Mutating a helical minibinder against a bacterial STAS domain protein

A phenylalanine, one of an adjacent pair on a loop, marks one end of the site on this bacterial STAS domain-containing protein. From there the surface runs past a serine-bearing helix to a patch of leucines. All structures and binding effects described here were computed, and none was measured.

Target: MSFKLENHENAKVVTVTESIFFDAVQDFDSAVQQAEEAGAKTVIIDLAGVEMICSSAITTIVKHHMSLQKSGNKLVIAGCNESVMKIMQLLGLNKLMTFADDLPAALKL

Starting binder: SLSKREQELYIKKVLKKIIYKMYKELKKEGFPAPPEIVLKELDKLNKAVEELLKKFDKELVKKVFKEAMKEFKKEVDQ

A model of the two together, with the target as the first chain:
């Protein structure tokens, strides 16, 4: 089980338990889509268990960010390790999207 | 036919070239680039990976992708 959906009072949390590579991206996209379609004001993608993320998974994150923002809803990326955060920074995504140090911090947003 | 090492070097050369070009294009936008531009550049990288996956073993492409990203991050951090 690479992806878990959890309901929190103000958010839907997609927890990722393993690194996301090309063959898992479709399932990842489906999990985030389910959270978005549930109508949550905030969708949180918890990457605390993720060591590495591929470019197509980043594409998926950016697309859902745009979709949620268009609906007046929020996407928060939680728990990026140093390596994943550096990739996000190289793409400038740290300035486009909301990042939190961990899930508890993300839930307060 | 190419050896595993020769395949690794070819895949890495292709990936690093595209990753570097993507970074340069995004940097021209002055960070942050508009999300549409980020997606356009990511699409180029994703298509290149898709083509590599048609020609090479999936686990080899994954391995070399990780190496290429790590090396690129180190080069840019300088």
């Amino acid at each position: 089980m690479s992806f878990k959906l959890e309901n929190h009072e103000n958010a839907k949390v997609v927890t990722v338990t393993e690194s996301i590579f090309f063959d898992a991206v479709q399932d990842f996209d489906s999990a985030v889509q389910q959270a978005e379609e549930a109508g949550a004001k905030t969708v949180i993608i918890d990457l605390a268990g993720v060591e590495m993320i591929c470019s197509s998974a980043i594409t998926t994150i950016v697309k859902h960010h745009m979709s949620l923002q268009k609906s007046g809803n929020k996407l928060v990326i939680a728990g990026c390790n140093e390596s994943v955060m550096k990739i996000m920074q190289l793409l400038g995504l740290n300035k486009l999207m909301t990042f939190a140090d961990d899930l508890p911090a993300a839930l307060k947003l | 036919s190419l050896s595993k090492r020769e395949q690794e070097l070819y895949i890495k050369k292709v990936l690093k070239k595209i990753i570097y070009k993507m970074y340069k294009e995004l940097k021209k936008e002055g960070f942050p680039a508009p999300p549409e531009i980020v997606l356009k550049e990511l699409d180029k990288l994703n298509k290149a990976v898709e083509e590599l996956l048609k020609k090479f073993d999936k686990e080899l492409v994954k391995k070399v992708f990780k190496e290429a990203m790590k090396e690129f991050k180190k080069e840019v951090d300088q």

Each design was made from, and compared with, the best binder so far, called the parent. Mutations are always in the 78-residue binder, and the residues they contact are the target's.

Design 1. L42F and V49Y enlarged two residues of the binder's second helix: Leu42 had touched the target's Ile58 and Thr59, and Val49 its Phe22. The binder was expected to bind far less tightly. It docked differently, with Phe42 against Met52, Ile53, Ile58 and Ile87, and Tyr49 against Phe21, Glu51 and Met52. The original arrangement probably lacked room for one or both rings.

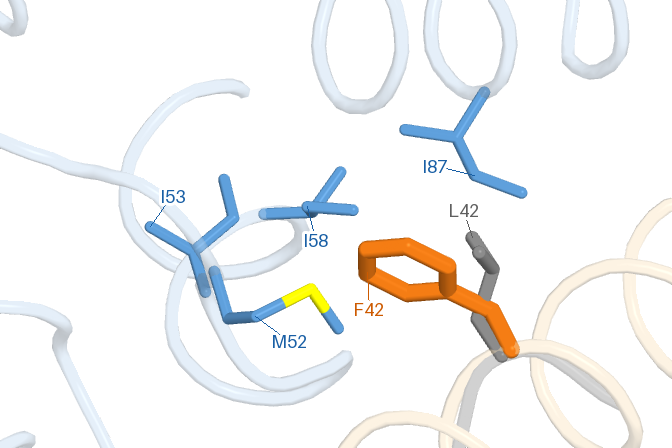
L42F by the target's Met52, Ile53, Ile58 and Ile87, with the old binder laid onto the new pose (old side chain gray, new orange, target residues blue). Here and below, any dashes link polar atoms that lie close in one sampled model; the text goes by what most predictions agree on, which may be fewer bonds.

Design 2. L53Y replaced a leucine resting on the target's Phe22, and D77I a loop aspartate salt-bridged to its Lys86. Computationally, this binder compared unfavorably with the parent. Both contacts persisted, but isoleucine could not pair with a charge, and the binder's Lys58 also lost its salt bridge to Asp23. Weaker charge pairing may have contributed.

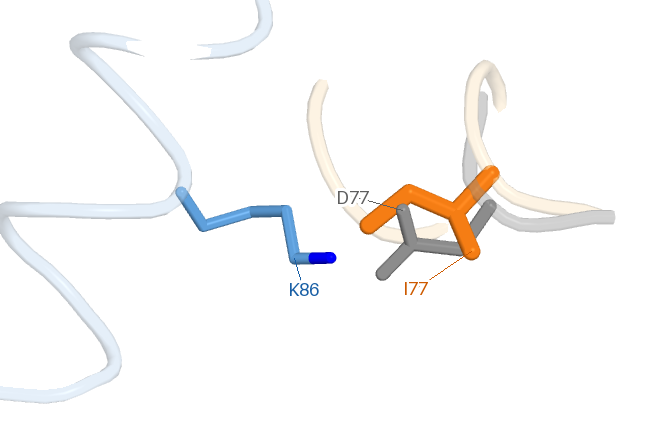
D77I beside the target's Lys86.

Design 3. F31L changed a loop residue touching the target's Gly92. K73L removed a third-helix lysine that hydrogen-bonded to Ser83 and lay against Lys86, Ile87 and Leu90. Modeling suggested a gain in affinity, and this became the parent. Leu31 only grazed the target, while Leu73 met Ser83, Lys86 and Ile87. Removing a positive charge beside Lys86 plausibly helped, although neither mutation was tested alone.

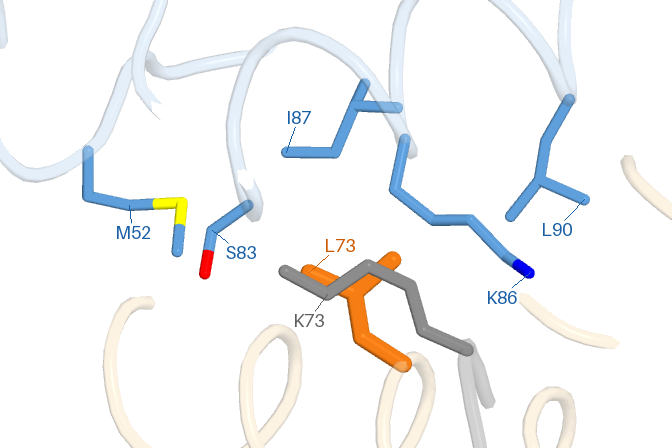
K73L among the target's Ser83, Lys86, Ile87 and Leu90.

Design 4. N46Y replaced a second-helix asparagine that hydrogen-bonded to the target's Ser55, Thr59 and Ser56 backbone. Predicted binding dropped sharply. Tyr46 lay against Phe21, Phe22 and Cys54 instead. A compact amide can both donate and accept hydrogen bonds, and the bulky ring apparently could not fill that role.

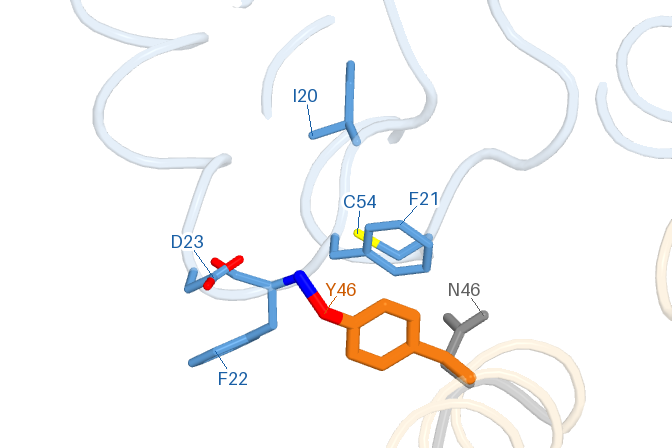
N46Y near the target's Phe21, Phe22 and Cys54, with the old binder laid onto the new pose.

Design 5. N46L changed the same hydrogen-bonding asparagine, alongside F65I and K66Y. Phe65 had touched the target's Phe21, Phe22 and Cys54, and Lys66 its Phe21. The variant lost much of its predicted affinity. No reliable docking emerged, so its contacts could not be read. Leucine's side chain cannot hydrogen-bond, but any of the three mutations might have been responsible.

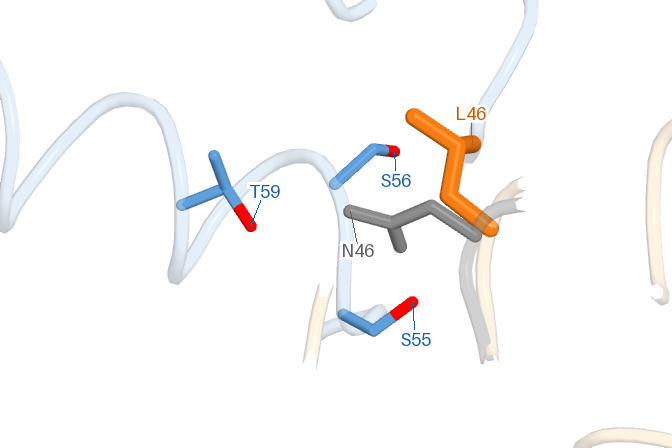
N46L with the target's Ser55, Ser56 and Thr59.

Design 6. L26I, L45F and M69R altered one residue in each helix, previously touching the target's Leu91, Ser55, and Met52 with Ile87, respectively. For modeled binding, the combination was neutral, and the parent stayed. Those contacts survived, and Arg69 added a hydrogen bond to the Ile53 backbone. The binder's Asn46 lost its bond to Ser55, so gains and losses may have canceled.

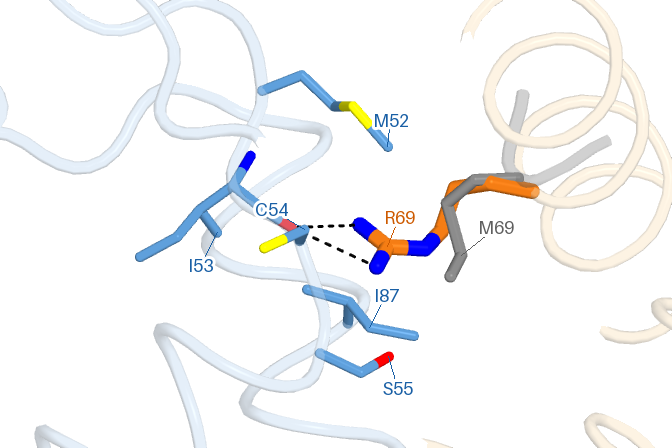
M69R near the target's Met52, Ile53 and Ile87.

Design 7. P35W, L45Y and L73W introduced aromatic rings. Pro35 had touched the target's Met66 and Leu96, Leu45 its Ser55, and Leu73 its Ser83, Lys86 and Ile87. Much weaker binding was expected. Trp35 and Tyr45 kept the old partners, while Trp73 traded Ser83 and Ile87 for Leu90. The added bulk may have fitted poorly, though the contacts identified no single cause.

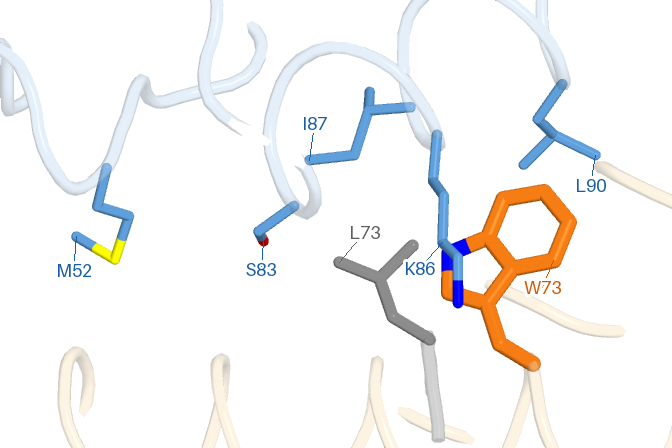
L73W among the target's Ser83, Lys86, Ile87 and Leu90.

Design 8. V76F enlarged a residue near the binder's C-terminus that rested on the target's Leu90. In computation, it bound comparably to the parent and was not kept. Phe76 scarcely reached Leu90, so its extra hydrophobic surface probably went unused.

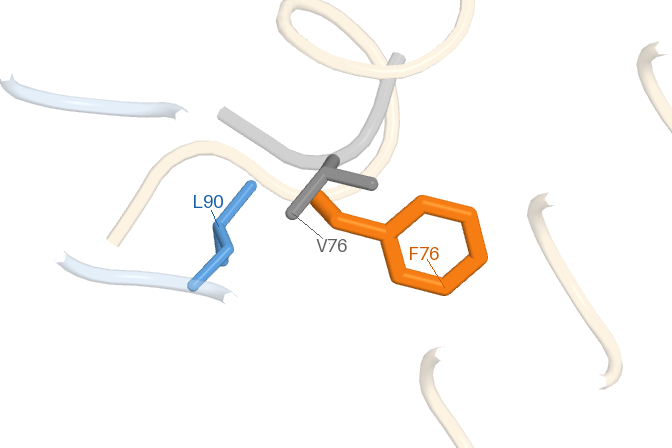
V76F beside the target's Leu90.

Design 9. K58R exchanged a third-helix lysine salt-bridged to the target's Asp23. Modeling suggested that affinity was retained, and the parent stayed. Arg58 touched Asp23 without forming the bridge, implying that this charge pair mattered little.

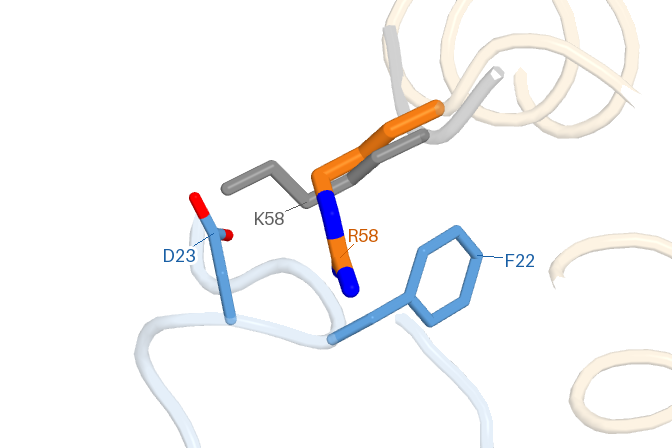
K58R near the target's Phe22 and Asp23.

Design 10. N46H put a polar ring in place of the asparagine bonded to the target's Ser55, Ser56 and Thr59. Binding fell steeply, according to the model. His46 touched only Ser56 and made none of those hydrogen bonds. Polarity alone seemed insufficient without asparagine's size and geometry.

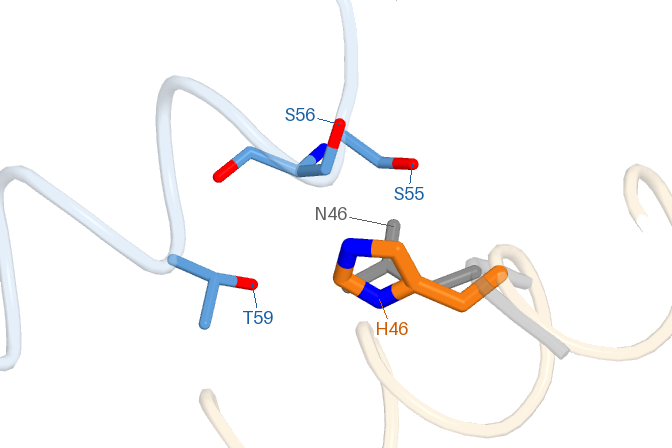
N46H by the target's Ser55, Ser56 and Thr59.

Design 11. K62A shortened a lysine that touched the target's Phe21 and salt-bridged to Asp23. The variant kept its predicted affinity but did not replace the parent. Ala62 met Phe21 and Phe22, and the binder's Glu59 no longer sat near the like-charged Asp23, perhaps offsetting the lost bridge.

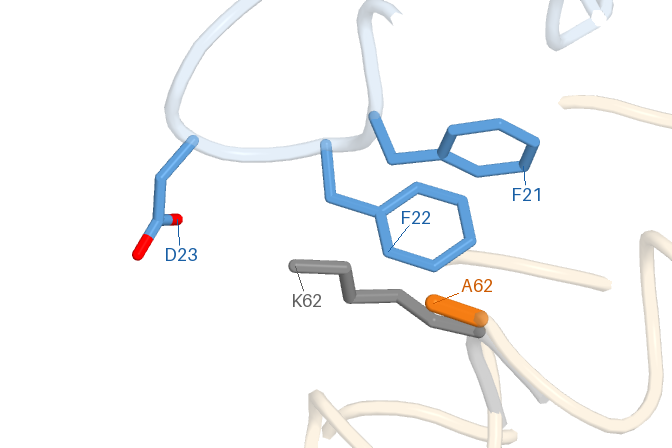
K62A by the target's Phe21, Phe22 and Asp23.

Design 12. M22W changed a first-helix contact with the target's Leu91, and L39M a leucine spanning Thr59, Val62, Lys63 and Met66. The pair was detrimental to computed binding. Trp22 kept Leu91, but Met39 reached only Thr59 and Val62. The binder's Pro32 also left Lys95 and Leu96, and Pro35 left Met66, suggesting that this end had loosened.

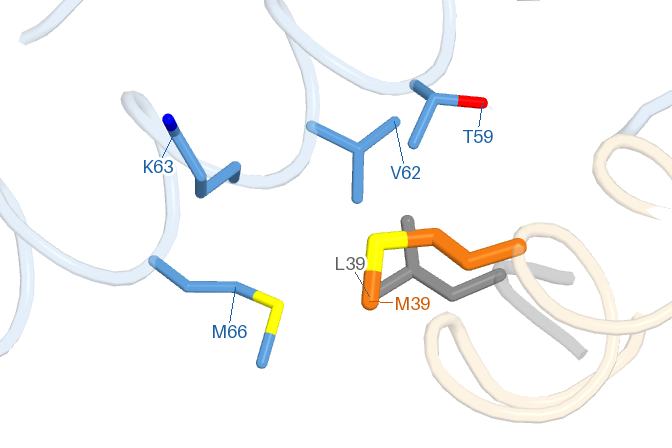
L39M against the target's Thr59, Val62, Lys63 and Met66.

Design 13. E36R, L53Y and L73I changed residues touching the target's Met66, its Phe22, and its Ser83, Lys86 and Ile87, respectively. The binder was expected to bind about as tightly, so the parent stayed. Arg36 barely reached Met66, while Tyr53 and Ile73 preserved their contacts. Tolerance of L53Y here pointed to D77I as the likelier problem in design 2.

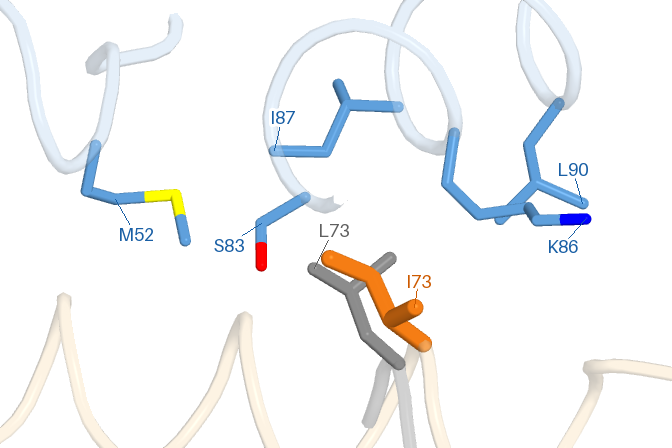
L73I near the target's Ser83, Lys86 and Ile87.

Design 14. F65Y added a hydroxyl to the third-helix ring lying against the target's Phe21, Phe22 and Cys54. Computationally, it compared favorably with the parent and replaced it. Tyr65 kept those contacts and hydrogen-bonded to the Ser55 backbone. As this was the only mutation, a new bond from an already seated ring was the likely reason.

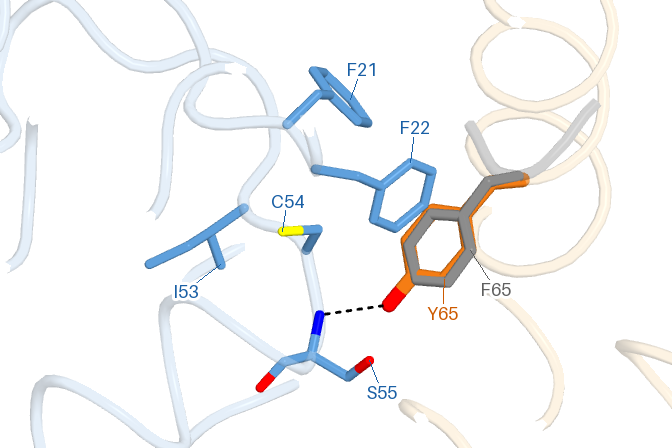
F65Y among the target's Phe21, Phe22, Cys54 and Ser55.

Design 15. N46Y was combined with K58S and K66M. Asn46 had bonded to the target's Ser55, Ser56 and Thr59, Lys58 had paired with Asp23, and Lys66 had touched Phe21. Modeling suggested a large loss of affinity. Tyr46 touched only Ser56, Ser58 made no lasting contact, and Met66 of the binder met Phe21 and Glu51. Losing Asn46 was probably enough, as in design 4.

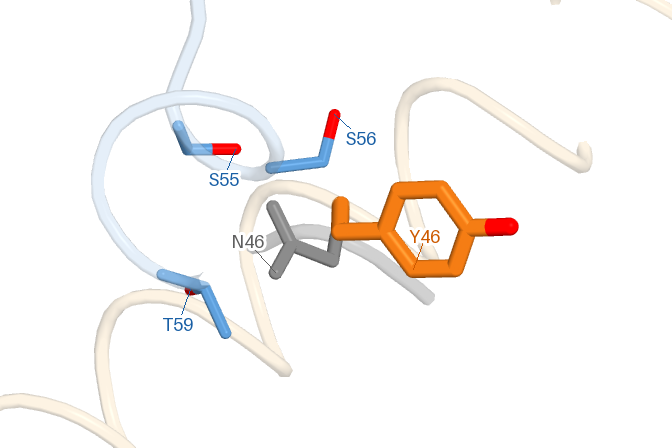
N46Y by the target's Ser55, Ser56 and Thr59.

Design 16. Y23H replaced a first-helix tyrosine resting on the target's Leu90. Predicted binding held steady, and the parent stayed. His23 hardly touched Leu90, suggesting that the original contact contributed little.

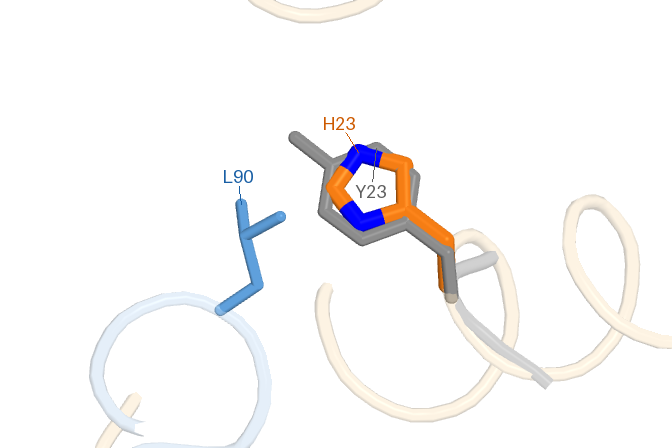
Y23H beside the target's Leu90.

Design 17. L39Y, L53F and V76P came together. In the parent, Leu39 touched the target's Thr59, Val62 and Lys63, Leu53 its Phe22, and Val76 its Leu90. The variant gained predicted affinity and was kept. Tyr39 held Thr59 and Lys63, Phe53 stayed on Phe22, and Pro76 on Leu90, while the binder's Val38 newly reached Leu93. Aromatic packing against Phe22 may have helped, but the contacts did not clearly explain the gain.

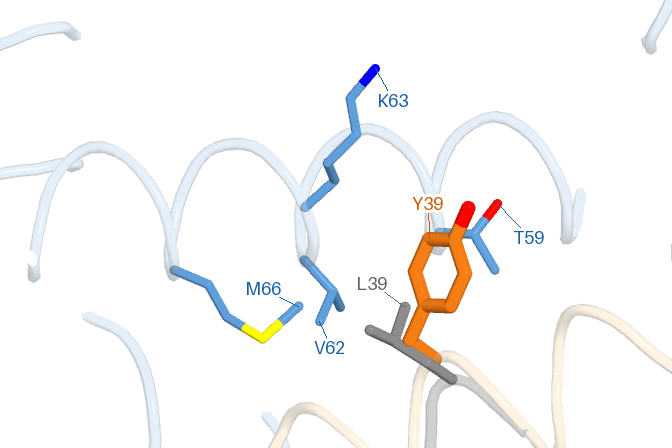
L39Y near the target's Thr59, Val62, Lys63 and Met66.

Design 17 was the best overall, predicted to bind far better than the starting binder, with a confidently modeled interface. It carried F31L, L39Y, L53F, F65Y, K73L and V76P.

Final binder: SLSKREQELYIKKVLKKIIYKMYKELKKEGLPAPPEIVYKELDKLNKAVEELFKKFDKELVKKVYKEAMKEFLKEPDQ

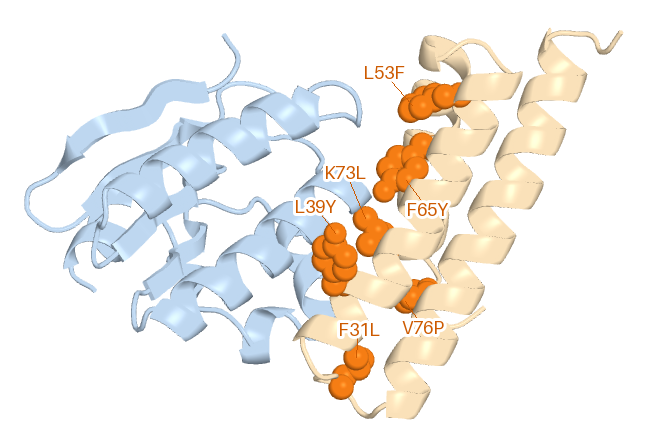
The final complex, with the target pale blue, the binder pale orange and side chains that differ from the start as orange spheres.

Above all, the predictions favored asparagine at binder position 46, bonded to the target's Ser55, Ser56 and Thr59. Every design that replaced it fared far worse. They also favored tyrosine at 65, packing against the target's Phe21 and Phe22 while bonding to its Ser55 backbone.

Around this polar center, the favored side chains were mostly hydrophobic: Leu42 on the target's Ile58, Val49 and Phe53 on Phe22, Tyr39 along Thr59 and Lys63, and leucine or isoleucine at 73 against Lys86 and Ile87. Support for these came only from combined mutations. Individual salt bridges to the target's Asp23 appeared dispensable. The predictions argued against introducing large rings together at 42 and 49, or at 35, 45 and 73, and gave reason for caution about removing the binder's Asp77 or loosening its prolines from the target's Met66 and Leu96.